# Side-chain changes in a minibinder against single-stranded DNA-binding protein

The target was a single-stranded DNA-binding protein from Pseudomonadota, possibly one domain of the full protein. Its binding site combined aromatic and polar residues on several strands with neighbouring loops.

Target sequence: MSQKQTVIVTGLKMSKGEFTPENGMNKGVPQPYDNLNIYASVPFPEGDMESLGAKEQQFKLKGSGNFYRFKDVQLPAECELEFEFDFTKTPPRPVLKDINFL

Starting sequence of the 79-residue helical minibinder: NVDDMDDNDIEVSVFALRIFAREVKNGEGHRPFRISRPLGIYLMESLIAYLRAERAGEKLARRSIAELEELVRELRALQ

The predicted pose of the binder on its target:
Amino acid sequence: MSQKQTVIVTGLKMSKGEFTPENGMNKGVPQPYDNLNIYASVPFPEGDMESLGAKEQQFKLKGSGNFYRFKDVQLPAECELEFEFDFTKTPPRPVLKDINFL
Amino acid sequence: NVDDMDDNDIEVSVFALRIFAREVKNGEGHRPFRISRPLGIYLMESLIAYLRAERAGEKLARRSIAELEELVRELRALQ
Repeated sequence: MSQKQTVIVTGLKMSKGEFTPENGMNKGVPQPYDNLNIYASVPFPEGDMESLGAKEQQFKLKGSGNFYRFKDVQLPAECELEFEFDFTKTPPRPVLKDINFL
Repeated sequence: NVDDMDDNDIEVSVFALRIFAREVKNGEGHRPFRISRPLGIYLMESLIAYLRAERAGEKLARRSIAELEELVRELRALQ
């Protein structure tokens, strides 16, 4: 299932390497990661009586090479995020499938 | 068995489910739905169950559960 939302992206960062977990199922086993990290200003929920404005949220898009698609974008910029849910996880997880600067 | 979520995973999930709820609330009976109400409620309840079981006592979990429970109530109240 696909979800779309517009946010203000303030930063993009390539994030590629390996991480060796210290706990859990994969303890001691290097786990590769290869992402574009997306830092965005996301408004507090409508109806939140205790907050004003926005907070920073990190999203990840698979493939750090996606950085080069957006190298010339002037930030901060309005961006549409597209999500799907991964039902193979418990609980199911959103997966960012793409971004599009408006 | 559950799959671990870090704080960012929880925050992104709540963000995405908030979008779910908004789209369902804005849908008309004649429009194609991208996300069904029963599916959205299932996703929310699954995350709530995880937070209660695995992240009890944490501020992020408390606030996330409160928001998700409100979203569930809103979706159940739709015609």

All structures and binding outcomes were computed, and none were measured. Each mutant was built on and compared with the best design so far, called the current lead.

## I19L and F20V

In the binder's first helix, I19 lay against target Q5, while F20 had no steady contact. With both changes, the predicted binding outlook was strongly positive. L19 kept Q5 and added target F83, and V20 met target Q3 and F85. The smaller valine may have let the helix settle against the strands, although neither change was tested alone. Both were carried forward.

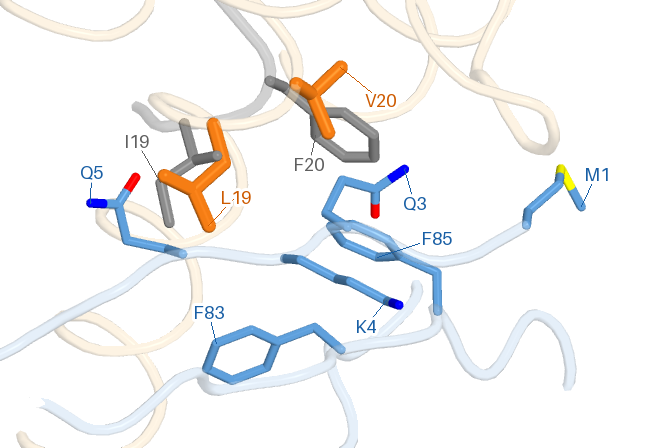
I19L and F20V, with old side chains in gray, new ones in orange, and target residues including Q3, Q5, F83 and F85 in blue. Each close-up shows one of several predicted models, with close polar atoms joined by dashes; the discussion ignores those that don't recur across predictions.

## V12E and S13A

Earlier in that helix, V12 touched target F59 and S13 touched target P94. Carrying V12E and S13A, the binder was predicted to be weaker than the current lead. E12 contacted target F59 and F83, while A13 kept P94. Burying a carboxylate among aromatic rings was a plausible cost, but S13A may have contributed.

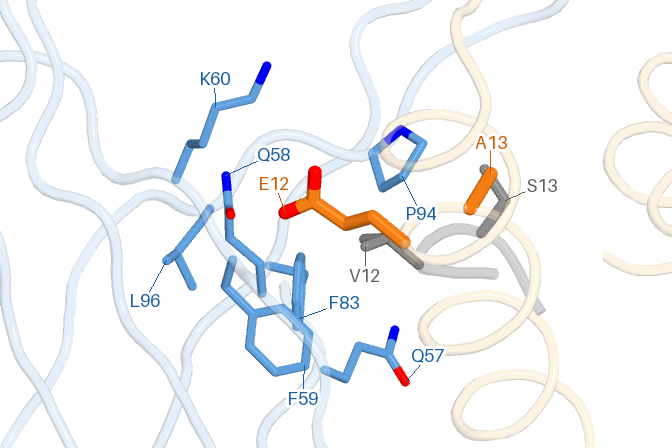
V12E and S13A near target F59, F83 and P94.

## S13M and L39E

S13 rested on target P94, and L39, in the second helix, on target M1 and F87. This mutant was predicted to associate less readily than the current lead. M13 spread across target P91, R93 and P94, but E39 had no steady partner, and binder D3 released target K89 and T90. Either the lost leucine packing or crowding by methionine could have been responsible.

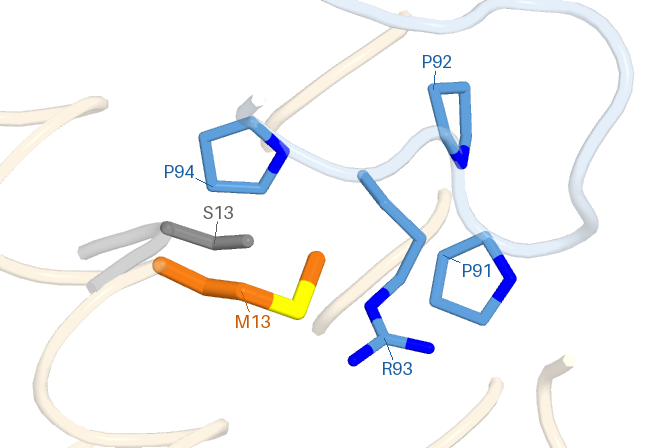
S13M beside target P91, P92, R93 and P94.

## R34F

R34 sat in a binder loop without a lasting target contact. In the R34F mutant, modelled recognition of the target was about equal to that of the current lead. F34 also found no partner, suggesting that this side chain mattered little to the interface. The change was not kept.

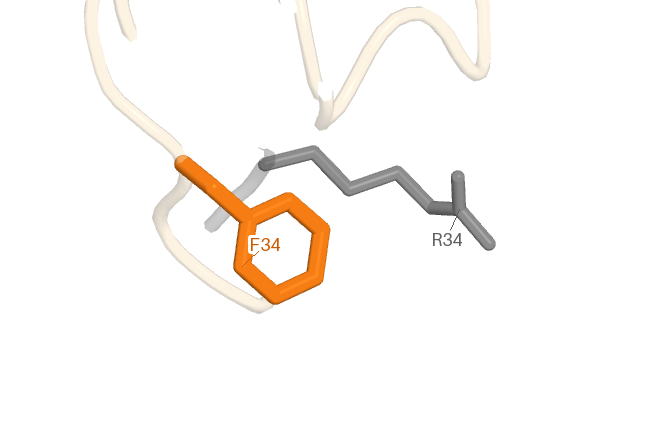
R34F, with no target residue near enough to be drawn.

## N1T and L43I

The backbone of binder N1 hydrogen-bonded to target T90, and L43, in the second helix, nestled against target F85, F87 and P92. The computed binding outlook for the pair was neutral. Both new residues preserved those contacts, as might be expected of a backbone bond and an exchange between similar aliphatic side chains. Neither was retained.

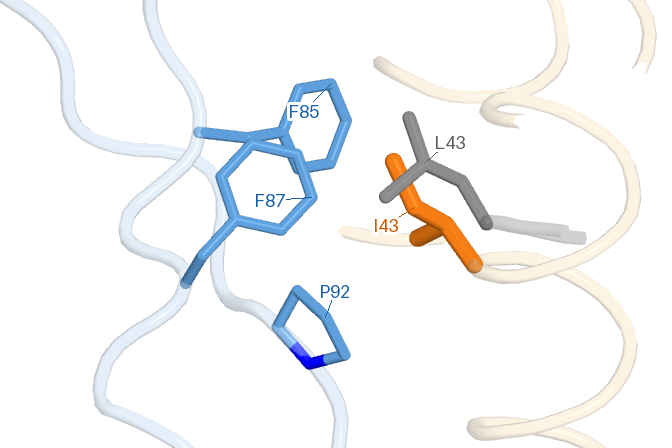
L43I among target F85, F87 and P92.

## N8Y and L47F

N8, in the first helix, hydrogen-bonded to target Q57 and the Q58 backbone, while L47, in the second, grazed target P91. With N8Y and L47F, the binder was expected to be weaker than the current lead. Y8 lay against target F59 and K60 and bonded to the K60 backbone, and F47 pressed on P91. These gains may not have repaid the loss of the asparagine's bonds and of binder D3's hold on target K89 and T90.

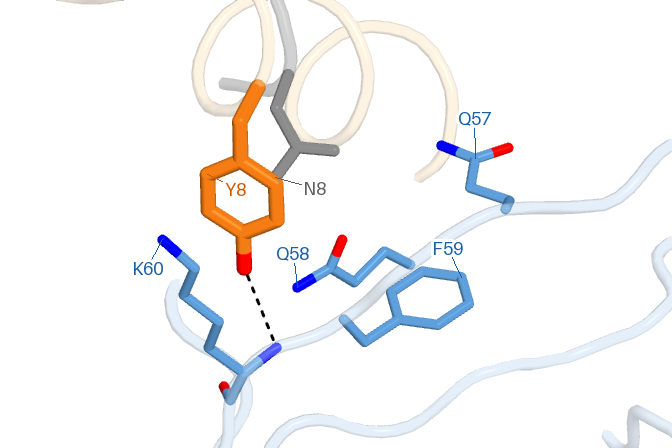
N8Y alongside target Q57, Q58, F59 and K60.

## L43A

This change shortened the leucine that touched target F85, F87 and P92. The mutant was predicted to associate about as readily as the current lead. A43 reached only P92, but binder I35 and Y42 gained contact with target F87, perhaps compensating. The current lead kept its leucine.

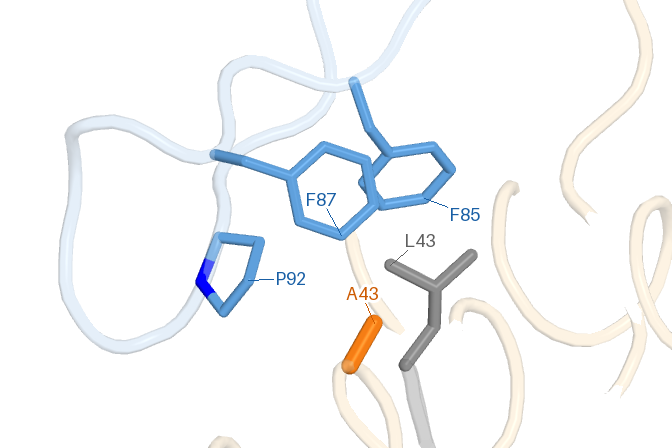
L43A facing target F85, F87 and P92.

## D4P

D4, in the binder's opening loop, hydrogen-bonded through its backbone to target R93. With proline there, predicted recognition was essentially unchanged. The backbone bond survived, which may explain the tolerance, although binder D9 lost its salt bridge to R93. Proline was not adopted.

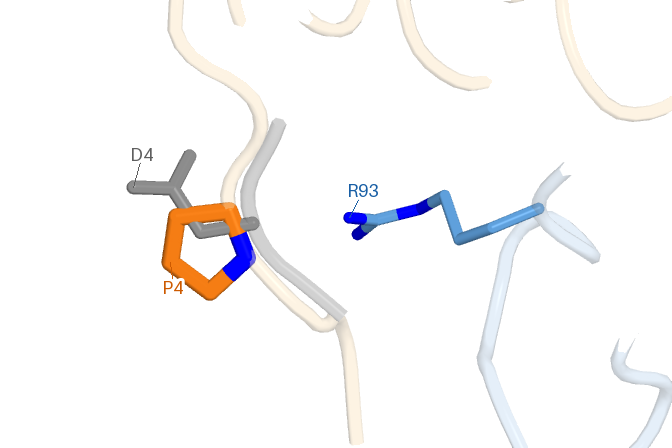
D4P next to target R93.

## V12L

V12, which leaned on target F59, was enlarged by one carbon. The modelled binding outlook was negative. L12 added target F83 and P94, but farther along the helix, binder L19 lost F83, and binder V20 and E23 lost target Q3. The local gain may have come at the expense of the helix's seating.

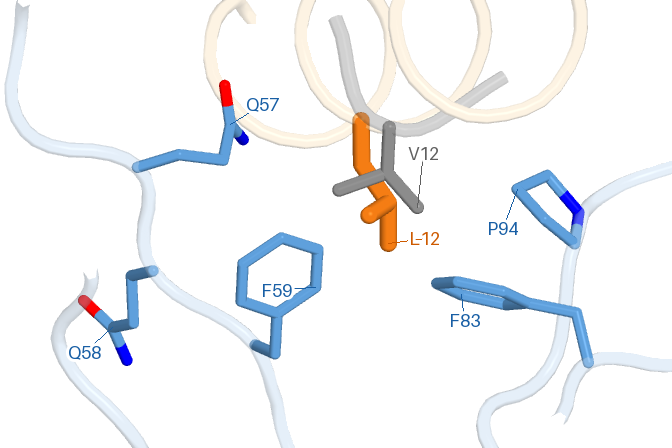
V12L near target F59, F83 and P94.

## V20Y and R31Y

V20 contacted target Q3 and F85, whereas binder loop residue R31 had no regular partner. Carrying both tyrosines, the binder was computed to be weaker than the current lead. Y20 made no steady contact, and Y31 only brushed target K4 and E82. Like the original phenylalanine, tyrosine may have been too bulky at position 20, though its effect was not isolated.

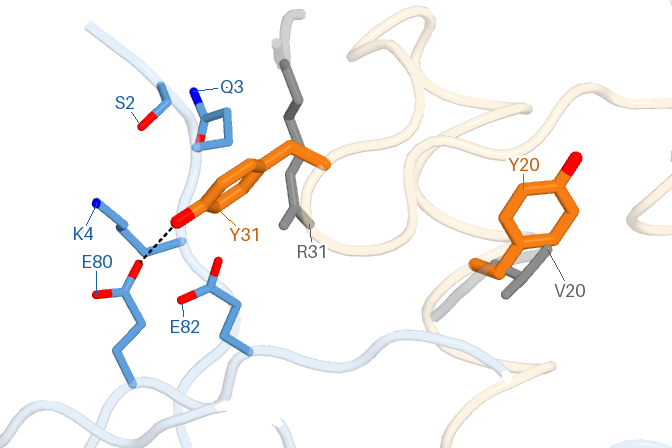
V20Y and R31Y near target Q3, K4 and E82, with the old binder superimposed on the new pose.

## D3R and V12W

Binder D3 touched target K89 and hydrogen-bonded to target T90 and R93, while V12 met target F59. The double mutant was predicted to associate about as readily as the current lead. R3 lost all those contacts, whereas W12 covered target F59, F83, P94 and L96 and bonded to the P94 backbone. A gain may have offset a loss, but the pairing left that unresolved. Neither change was kept.

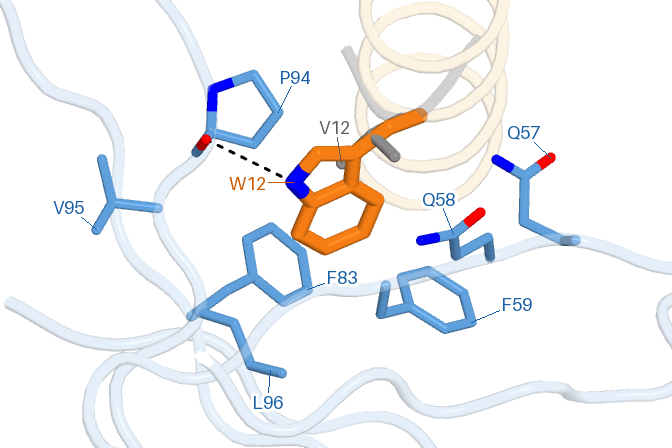
V12W with target F59, F83, P94 and L96.

## I35S and L43Y

Binder loop residue I35 lay against target M1, Q3 and F85, and L43 against target F85, F87 and P92. In this mutant, predicted recognition was poorer than in the current lead. S35 disengaged, and Y43 exchanged F87 for target R93. Removing the loop's hydrophobic contact and inserting a large ring were both plausible causes.

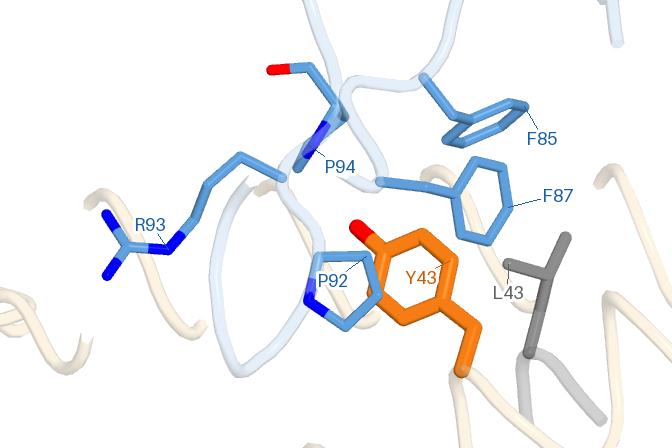
L43Y beside target F85, F87, P92 and R93.

## F33G

F33, in the loop between the binder's first two helices, only skimmed target M1 and S2. The predicted binding outlook for F33G was positive. G33 formed a backbone-to-backbone hydrogen bond with target S2, probably because small, flexible glycine allowed a closer approach. The gain came despite binder N8, D9 and E11 losing polar links to target Q57, R93 and K55, respectively. F33G joined the current lead.

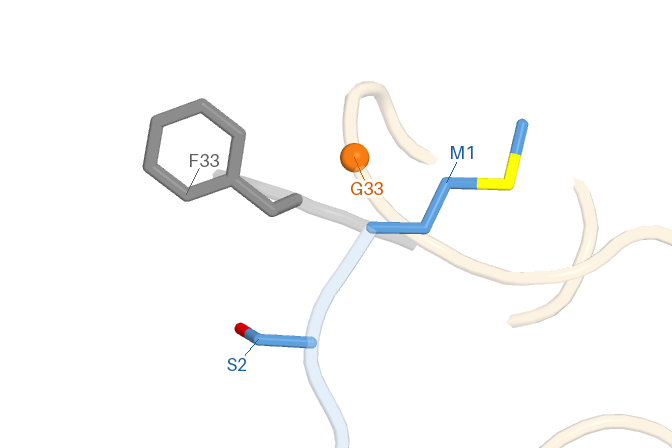
F33G next to target M1 and S2.

## L43W

In the new lead, L43 still touched target F85, F87 and P92. Carrying tryptophan there, the binder was predicted to be weaker. W43 added target R93 and P94 and a bond to the P92 backbone, but binder A16 and L17 lost target F85, and V20 lost target Q3. The large ring may have displaced the first helix.

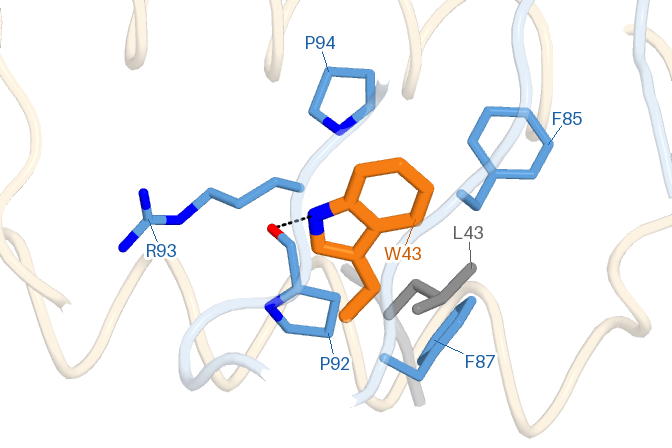
L43W among target F85, F87, P92, R93 and P94.

## V12A

This change trimmed the valine resting on target F59. The mutant was expected to associate less readily than the current lead. A12 still touched F59, so the contacts alone did not explain the result, though alanine presumably buried less surface.

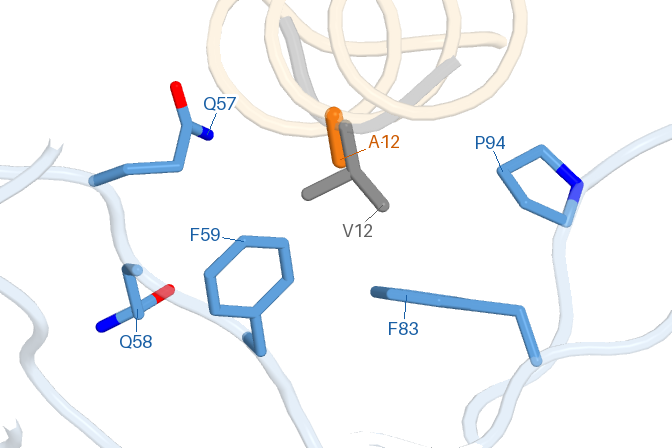
V12A facing target F59, F83 and P94.

## L43E

Glutamate replaced the leucine lying against target F85, F87 and P92. Modelled recognition was far poorer than in the current lead. E43 kept the same neighbours, but binder V20 and I35 both lost F85, and restored polar links elsewhere did not rescue the mutant. Because alanine had been tolerated in the earlier lead, burial of a charge was a likelier cause than the loss of leucine.

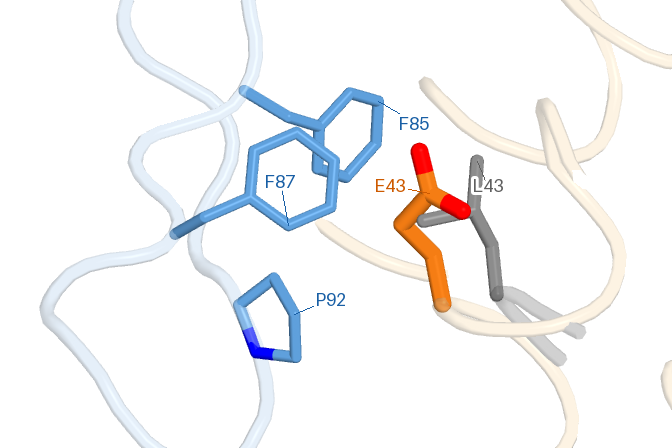
L43E against target F85, F87 and P92.

## The resulting design

The best design carried I19L, F20V and F33G. It was predicted to bind far better than the start, and its interface was modelled with confidence.

Final sequence: NVDDMDDNDIEVSVFALRLVAREVKNGEGHRPGRISRPLGIYLMESLIAYLRAERAGEKLARRSIAELEELVRELRALQ

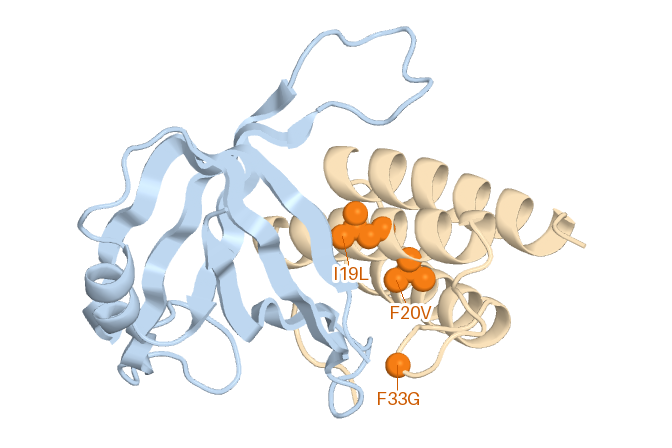
The final complex, with the target in pale blue, the binder in pale orange, and I19L, F20V and F33G marked by orange spheres.

## What the target wants from a binder

The predictions favored a closely fitted hydrophobic face over target F59, F83, F85 and F87 and the nearby prolines. Binder V12, F15, A16, L17 and V20 supplied much of it, supported by I35, L39, L43 and Y50. Hydrogen bonds from binder D3, D4, N8, R22 and G33 lined its edges. Several of these positions, including F15, were never varied, so their roles rested on modelled contacts alone.

The favored residues were leucine at 19 paired with compact valine at 20, and glycine at 33. Valine remained the choice at 12, where alanine and leucine fared worse and tryptophan broke even in combination with D3R. Position 43 accepted small or medium aliphatic side chains.

The predictions argued against glutamate or tryptophan at 43. Less certainly, because the changes came in pairs, they disfavored glutamate at 12 or 39, serine at 35, an aromatic ring at 8 or 20, and tyrosine at 43. Extra contacts from a larger side chain brought no dependable benefit when other parts of the binder lost theirs.